# Engineering a nanobody against DsrE

The target was the sulfur reduction protein DsrE: MSDSKIAVVIYEPIGSDASRVYRGLKTALEFKQAGDNVVVVFDGSGVESLAAISDPSHKMNPLAVALQDNILGACGFCVTSHQVSDPIATGGWPLLTDNKGEASIRNLVVDGYQILNF

The starting nanobody, numbered sequentially along its chain, was: QLQLVESGGGLVQAGGSLRLSCTASGSIDSMGWFRQGPGKEREFVAYIYLVDGKAYYADSVKGRFTISRDNAKNTLYLQMNSLKSEDTAVYYCAAVYRVGGLNRRVWGKGTRVTVSS

A model of the two together, with the target as the first chain:
Amino acid sequence: MSDSKIAVVIYEPIGSDASRVYRGLKTALEFKQAGDNVVVVFDGSGVESLAAISDPSHKMNPLAVALQDNILGACGFCVTSHQVSDPIATGGWPLLTDNKGEASIRNLVVDGYQILNF
Amino acid sequence: QLQLVESGGGLVQAGGSLRLSCTASGSIDSMGWFRQGPGKEREFVAYIYLVDGKAYYADSVKGRFTISRDNAKNTLYLQMNSLKSEDTAVYYCAAVYRVGGLNRRVWGKGTRVTVSS
Repeated sequence: MSDSKIAVVIYEPIGSDASRVYRGLKTALEFKQAGDNVVVVFDGSGVESLAAISDPSHKMNPLAVALQDNILGACGFCVTSHQVSDPIATGGWPLLTDNKGEASIRNLVVDGYQILNF
Repeated sequence: QLQLVESGGGLVQAGGSLRLSCTASGSIDSMGWFRQGPGKEREFVAYIYLVDGKAYYADSVKGRFTISRDNAKNTLYLQMNSLKSEDTAVYYCAAVYRVGGLNRRVWGKGTRVTVSS
């Protein structure tokens, strides 16, 4: 009845098993298609996943495009420490720095988001 | 609602210069320029993050184009020097802003740049 507020937080890097990243993105898309307030955050090693799917030739790029208005961004510190600043900037993705240069998961909880970790 | 107002496009001779500007009407997280040439997909040109002022460029424009921002005017600039025919494109300003905990990406309508030989 009321719209849910969901934050899908992706920590999983894209490695040989991309299923967890895929499940996270598909879960976000399900909420979006239902009309819910869903946001996607890439944190920790998950910033590498956003970097990879930002490439238009990546098989999951269509999911990034479908969710482009829902992706809040990537943890700023993590983007630098994982050396993916160039691909993140190429995608025009926001950097999340509210927690002294890092993404603030607490701010999502305080704002009423239910957190789903992948 | 964020609004982007672009200006500065036009016809210019190869080797010439042009400056594009894009004024945003609200609080911005990051801004950049993308372009779409005839029969091509939209491609990245340059991007800047307000948090650290760091700028990023496509390899094809490094050393020739400079992105900068006037924070007081909330205006993004793209200085384009040593223009080549392959720089001919519609140039789009893009900005990301935050409203109610959501990031929104907004695109300008585009400004045409034509580089003649």

All structures, and all judgments of whether binding rose, fell or held, were computed rather than measured.

## CDR3 and the surface around target P94

The first variant was V96A/G101P/N103Y, in the nanobody's CDR3 loop. V96 had rested on target P94, G101 had grazed target L72 and Y113, and N103 had touched target L72 and P94 while hydrogen-bonding to the L72 backbone. These edits yielded a predicted tighter binder, which became the working design. A96 still met target P94, P101 brushed target D98, N107 and D111, and Y103 gave up the hydrogen bond and lay against target P94 and L96. Binder L102 left target V39. An aromatic ring on a nonpolar patch or a stiffer loop may have helped, but no single edit could be credited.

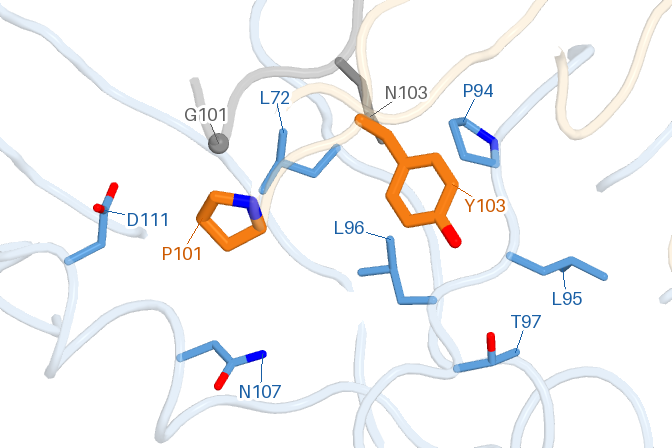
N103Y and G101P near target L72, P94, L96 and D111, with old side chains gray, new ones orange and target residues blue. In every panel, a dashed line is a polar contact in that particular model; only those that persist from model to model count as bonds in the text.

Next came Y49Q/L102A/R105N. Y49 had contacted target A89 and L95 and hydrogen-bonded to the target W93 backbone, and L102 had touched target L72. R105 had bonded to the backbone of target G91 and G92 while lying along W93 and P94. The variant showed far poorer predicted binding and was dropped. It could not be placed reliably on the target, perhaps because shorter side chains no longer reached those partners.

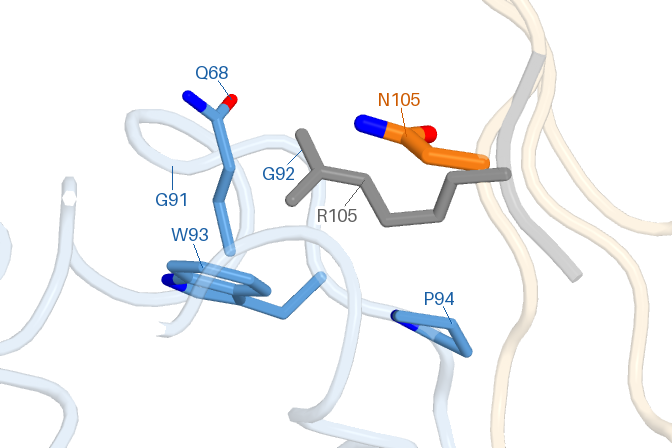
R105N, laid onto the earlier design's pose, near target G91, G92, W93 and P94.

S30G changed a CDR1 serine with no consistent target contact. Next to the working design, this variant was predicted to bind worse, so serine stayed. Binder Y103 gained a contact with target L72, which did not explain the decline. Glycine may have made CDR1 too flexible.

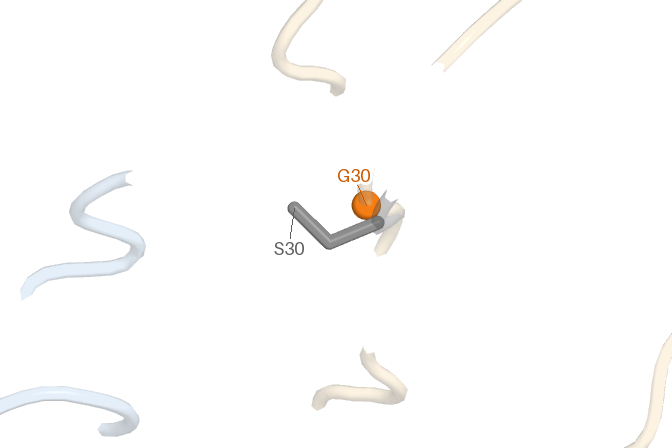
S30G, with no target residue close enough to draw.

A96M lengthened the small side chain facing target P94. If tested, it was expected to come out far behind the working design, and alanine was retained. Methionine still touched target P94, but binder R105 lost its contact with target W93. The added bulk probably disturbed the neighboring fit.

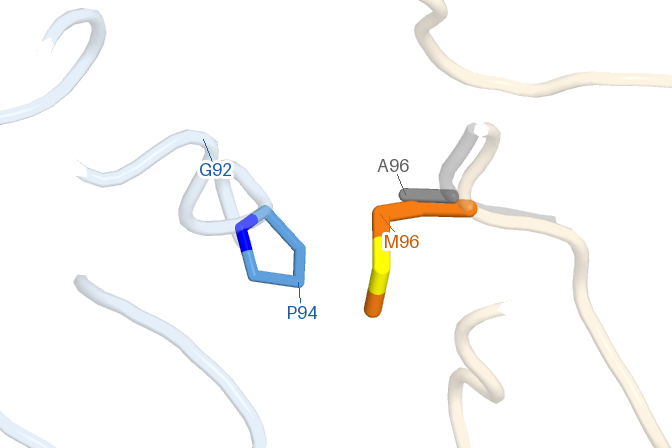
A96M beside target G92 and P94.

## Along the target backbone from G91 to W93

Y47Q/R105M replaced two hydrogen-bonding residues. Y47 had rested on target G92 and bonded to its backbone, while R105 had held the target stretch from G91 to P94. The pair pushed predicted binding sharply downward and was discarded. No dependable arrangement of the complex emerged. A methionine side chain cannot donate arginine's hydrogen bonds, and glutamine lacks tyrosine's ring and reach, so either edit could have contributed.

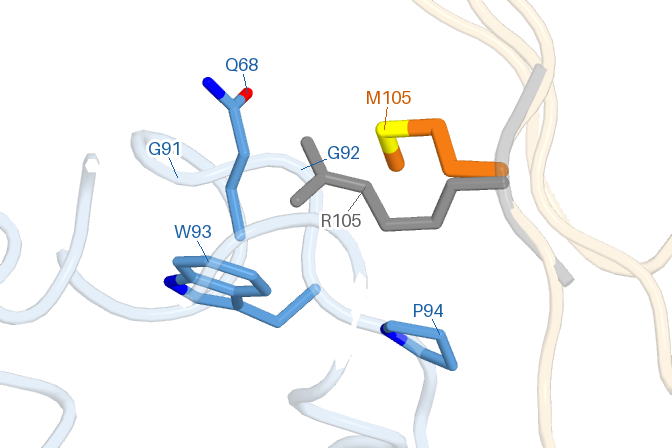
R105M, laid onto the earlier design's pose, near target Q68 and G91 through P94.

In Y49M/A96Y, the outgoing tyrosine had engaged target A89, W93 and L95, and the alanine had touched target P94. Applied to the working design, these edits yielded a much looser binder in the prediction and were not kept. The binding geometry was uncertain. Losing the hydroxyl at binder position 49 and crowding position 96 were both plausible causes.

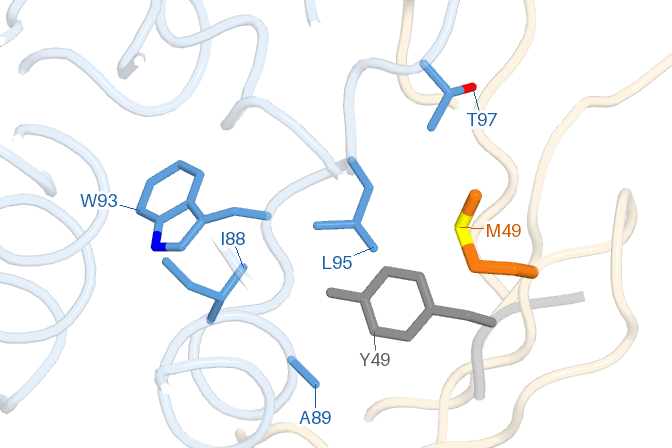
Y49M near target I88, A89, W93 and L95.

## Target T97, D98 and neighboring patches

R98K exchanged the binder arginine that had formed a salt bridge with target D98. The variant showed better predicted binding and became the working design. Lysine made the same salt bridge, so the contacts did not explain the gain, although its shorter side chain may have fitted the gap more comfortably.

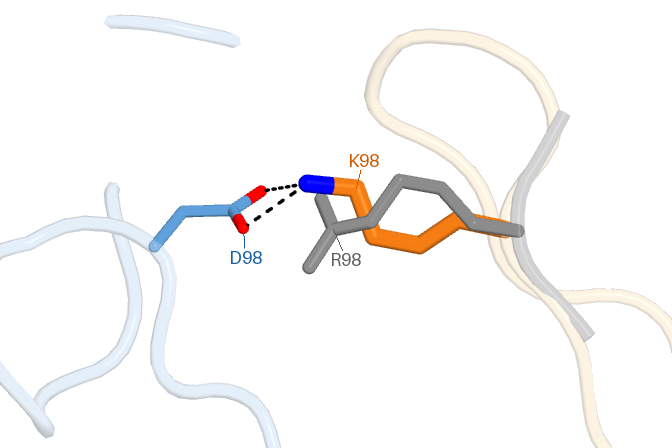
The binder edit R98K beside target D98.

Y56W/Y103V/R105S spanned the interface. Y56 had lain against target helix residues S85, D86 and A89, Y103 against target P94 and L96, and R105 along target G91 to W93. Next to the working design, the variant was predicted to bind far worse and was set aside. Its position on the target was unresolved. Tryptophan may have crowded the helix, while valine and serine probably sacrificed packing and backbone hydrogen bonds.

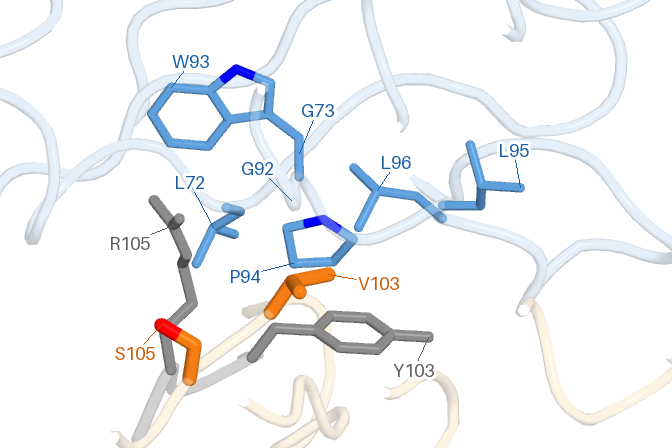
R105S and Y103V, laid onto the earlier design's pose, near target L72 and G92 through L96.

D29E/V51I slightly enlarged two residues, neither of which had a steady contact with the target in the working design. The variant was expected to come out ahead if tested, and both edits were carried forward. I51 now reached target T97, while E29 still had no regular partner. Isoleucine's extra carbon may have filled a small gap, though the two edits were not tried separately.

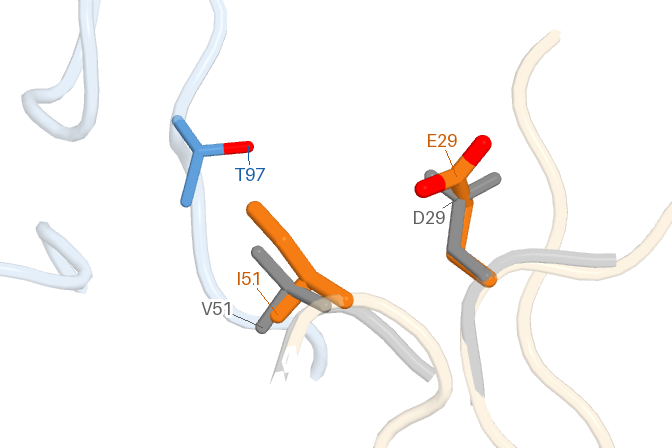
V51I and D29E, with target T97.

Y56R/A96N/Y103K put charged or polar side chains where Y56 had covered the target helix, A96 had met target P94, and Y103 had met target P94 and L96. The combination drove computed binding steeply downward and was rejected. R56 formed a salt bridge with target D86, N96 added a bond to the target G92 backbone, and K103 touched target L72 and P94. Binder E29 and R105 also gained packing against target P94 and G92, respectively. However, binder K98 lost its salt bridge, P101 left target D111, and L102 left target Y113. The new polar contacts apparently could not repay the loss of aromatic packing and the disturbance to CDR3.

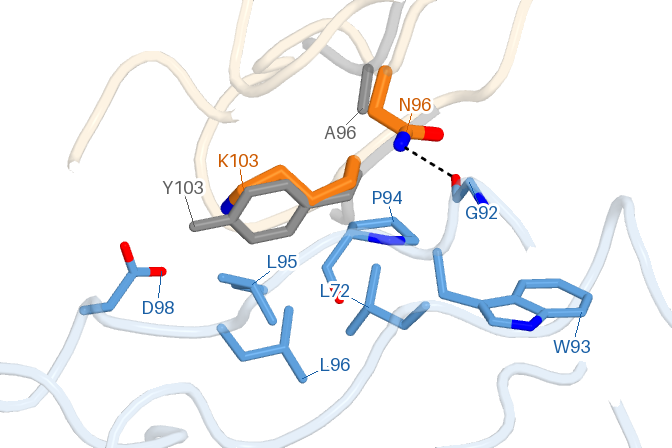
Y103K and A96N near target L72, G92, P94 and L96.

## CDR1 and the central contacts

I28T/E29D/M31Q altered three CDR1 residues without persistent target contacts. It yielded a binder predicted to be about equivalent to the working design, which remained unchanged. The new residues made no lasting contacts either, suggesting that these positions contributed little to the interface.

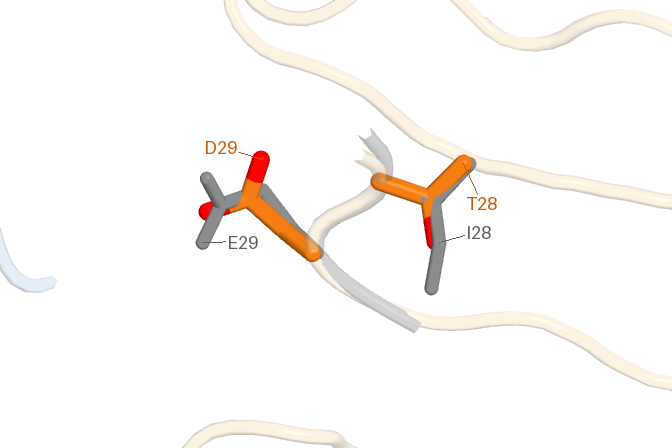
E29D and I28T, with no target residue close enough to draw.

A96I placed a branched side chain where alanine had touched target P94. The variant showed much poorer modelled binding and was dropped. Isoleucine kept that contact, but binder Y47 lost both its packing against target A89 and its bond to target G92, and binder L102 left target L72. As with methionine, extra volume here seemed to pry other contacts apart.

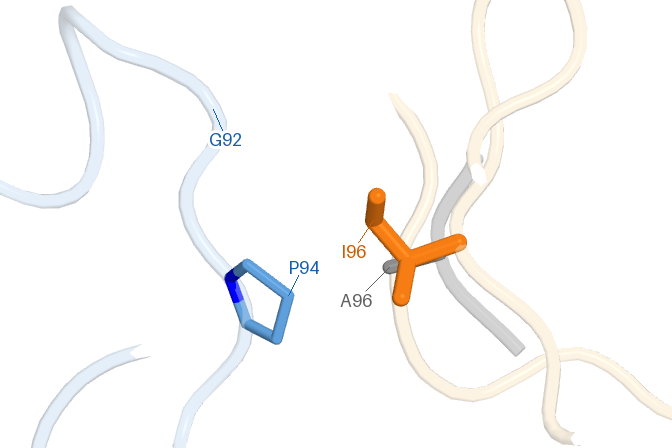
A96I beside target G92 and P94.

Y47L/Y49A/Y56F replaced three tyrosines clustered around target A89, of which Y47 and Y49 had also bonded to the target backbone. Compared with the working design, this variant was predicted to bind far worse, so the tyrosines stayed. No trustworthy bound structure was obtained. Removing two rings and their hydrogen bonds offered a likely explanation, but the effect of the milder Y56F remained unknown.

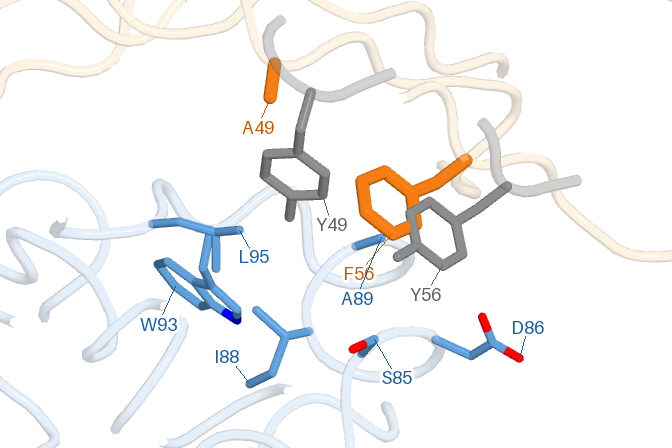
Y56F and Y49A near target S85, D86, A89, W93 and L95.

## The CDR3 tip near target D111 and Y113

P101G/L102R changed the proline resting on target D111 and the leucine against target L72 and Y113. If tested, it was expected to fall far behind the working design, and it was not adopted. G101 only grazed target D98, R102 hydrogen-bonded to target Y113, and binder Y103 gained a bond to the target L95 backbone. Those bonds probably failed to offset a more flexible loop and lost nonpolar packing.

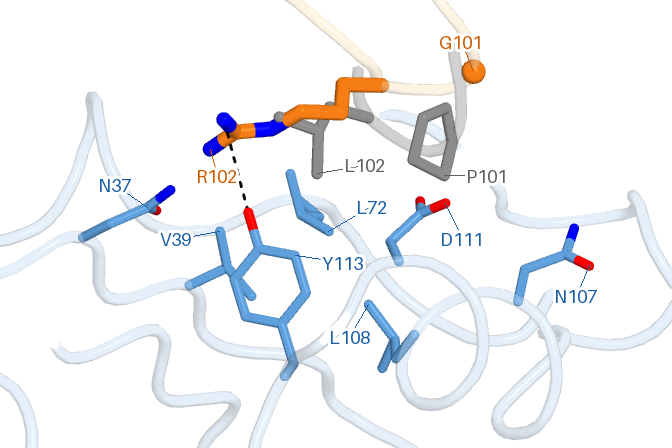
L102R and P101G near target L72, N107, D111 and Y113.

Y49V/L102W shrank the residue engaging target A89, W93 and L95 and enlarged the one touching target L72 and Y113. Together the edits pushed predicted binding far downward, and neither was kept. The complex could not be modelled with confidence. Valine could not supply tyrosine's hydrogen bond, and tryptophan may have been too large, but their effects could not be separated.

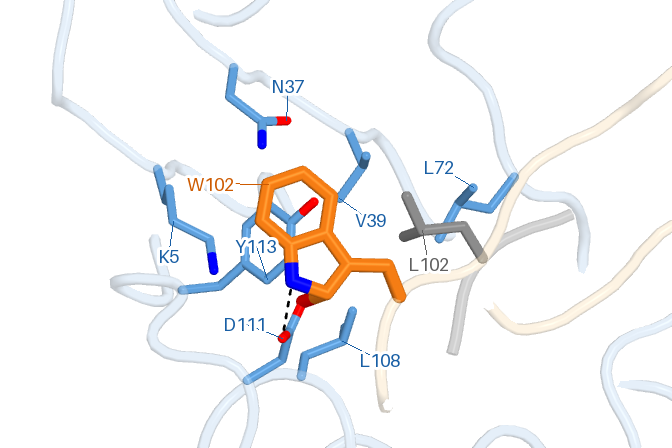
L102W near target V39, L72, L108 and Y113.

In S30G/K98R/P101S, the serine had lacked a steady partner, the lysine had paired with target D98, and the proline had touched target D111. These edits yielded a far looser predicted binder, leaving the working design in place. G30 still had no steady contact, R98 kept the salt bridge, and S101 hydrogen-bonded to target D111, while binder Y47 lost contact with target A89. G30 and R98 had each been the less favored choice before, and removing proline may have added a cost in flexibility.

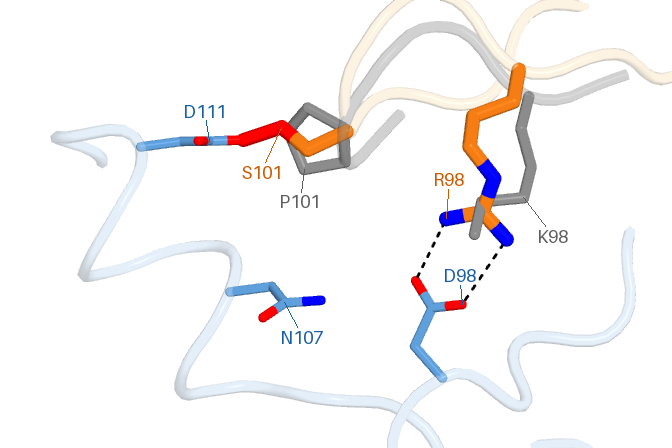
P101S and K98R near target D98, N107 and D111.

## The whole interface

The best design carried D29E/V51I/V96A/R98K/G101P/N103Y. It was predicted to bind far better than the starting nanobody, through a confidently modelled interface.

Its sequence was: QLQLVESGGGLVQAGGSLRLSCTASGSIESMGWFRQGPGKEREFVAYIYLIDGKAYYADSVKGRFTISRDNAKNTLYLQMNSLKSEDTAVYYCAAAYKVGPLYRRVWGKGTRVTVSS

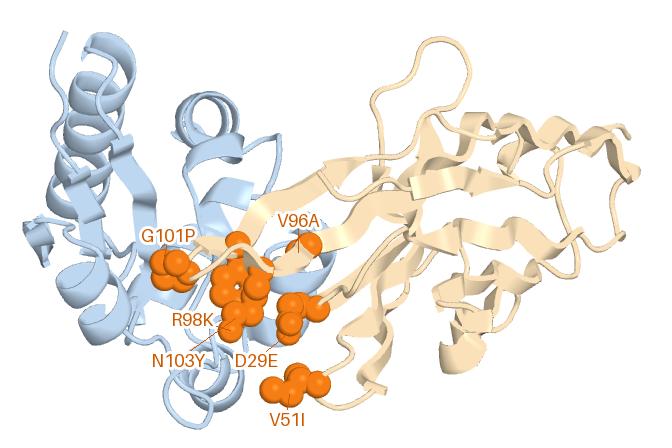
The final complex, with the target pale blue, the binder pale orange and side chains differing from the start as orange spheres.

The predictions favored a binder that gripped the target loop from G91 to L96 with both hydrogen bonds and broad side chains. Binder Y47, Y49 and R105 supplied the backbone bonds, Y103 covered target P94 and L96, and binder F44 and Y56 rested on the adjoining helix. Every variant that removed any of these tyrosines or R105 fared far worse, although each carried several edits.

Around this core, the favored binder had a small alanine at 96, lysine at 98 opposite target D98, isoleucine at 51, a rigid proline at 101 and a nonpolar leucine at 102, with the last three supported only by combined edits. The predictions argued against bulk at binder position 96, glycine at 30, and trading aromatic or nonpolar packing for new polar contacts.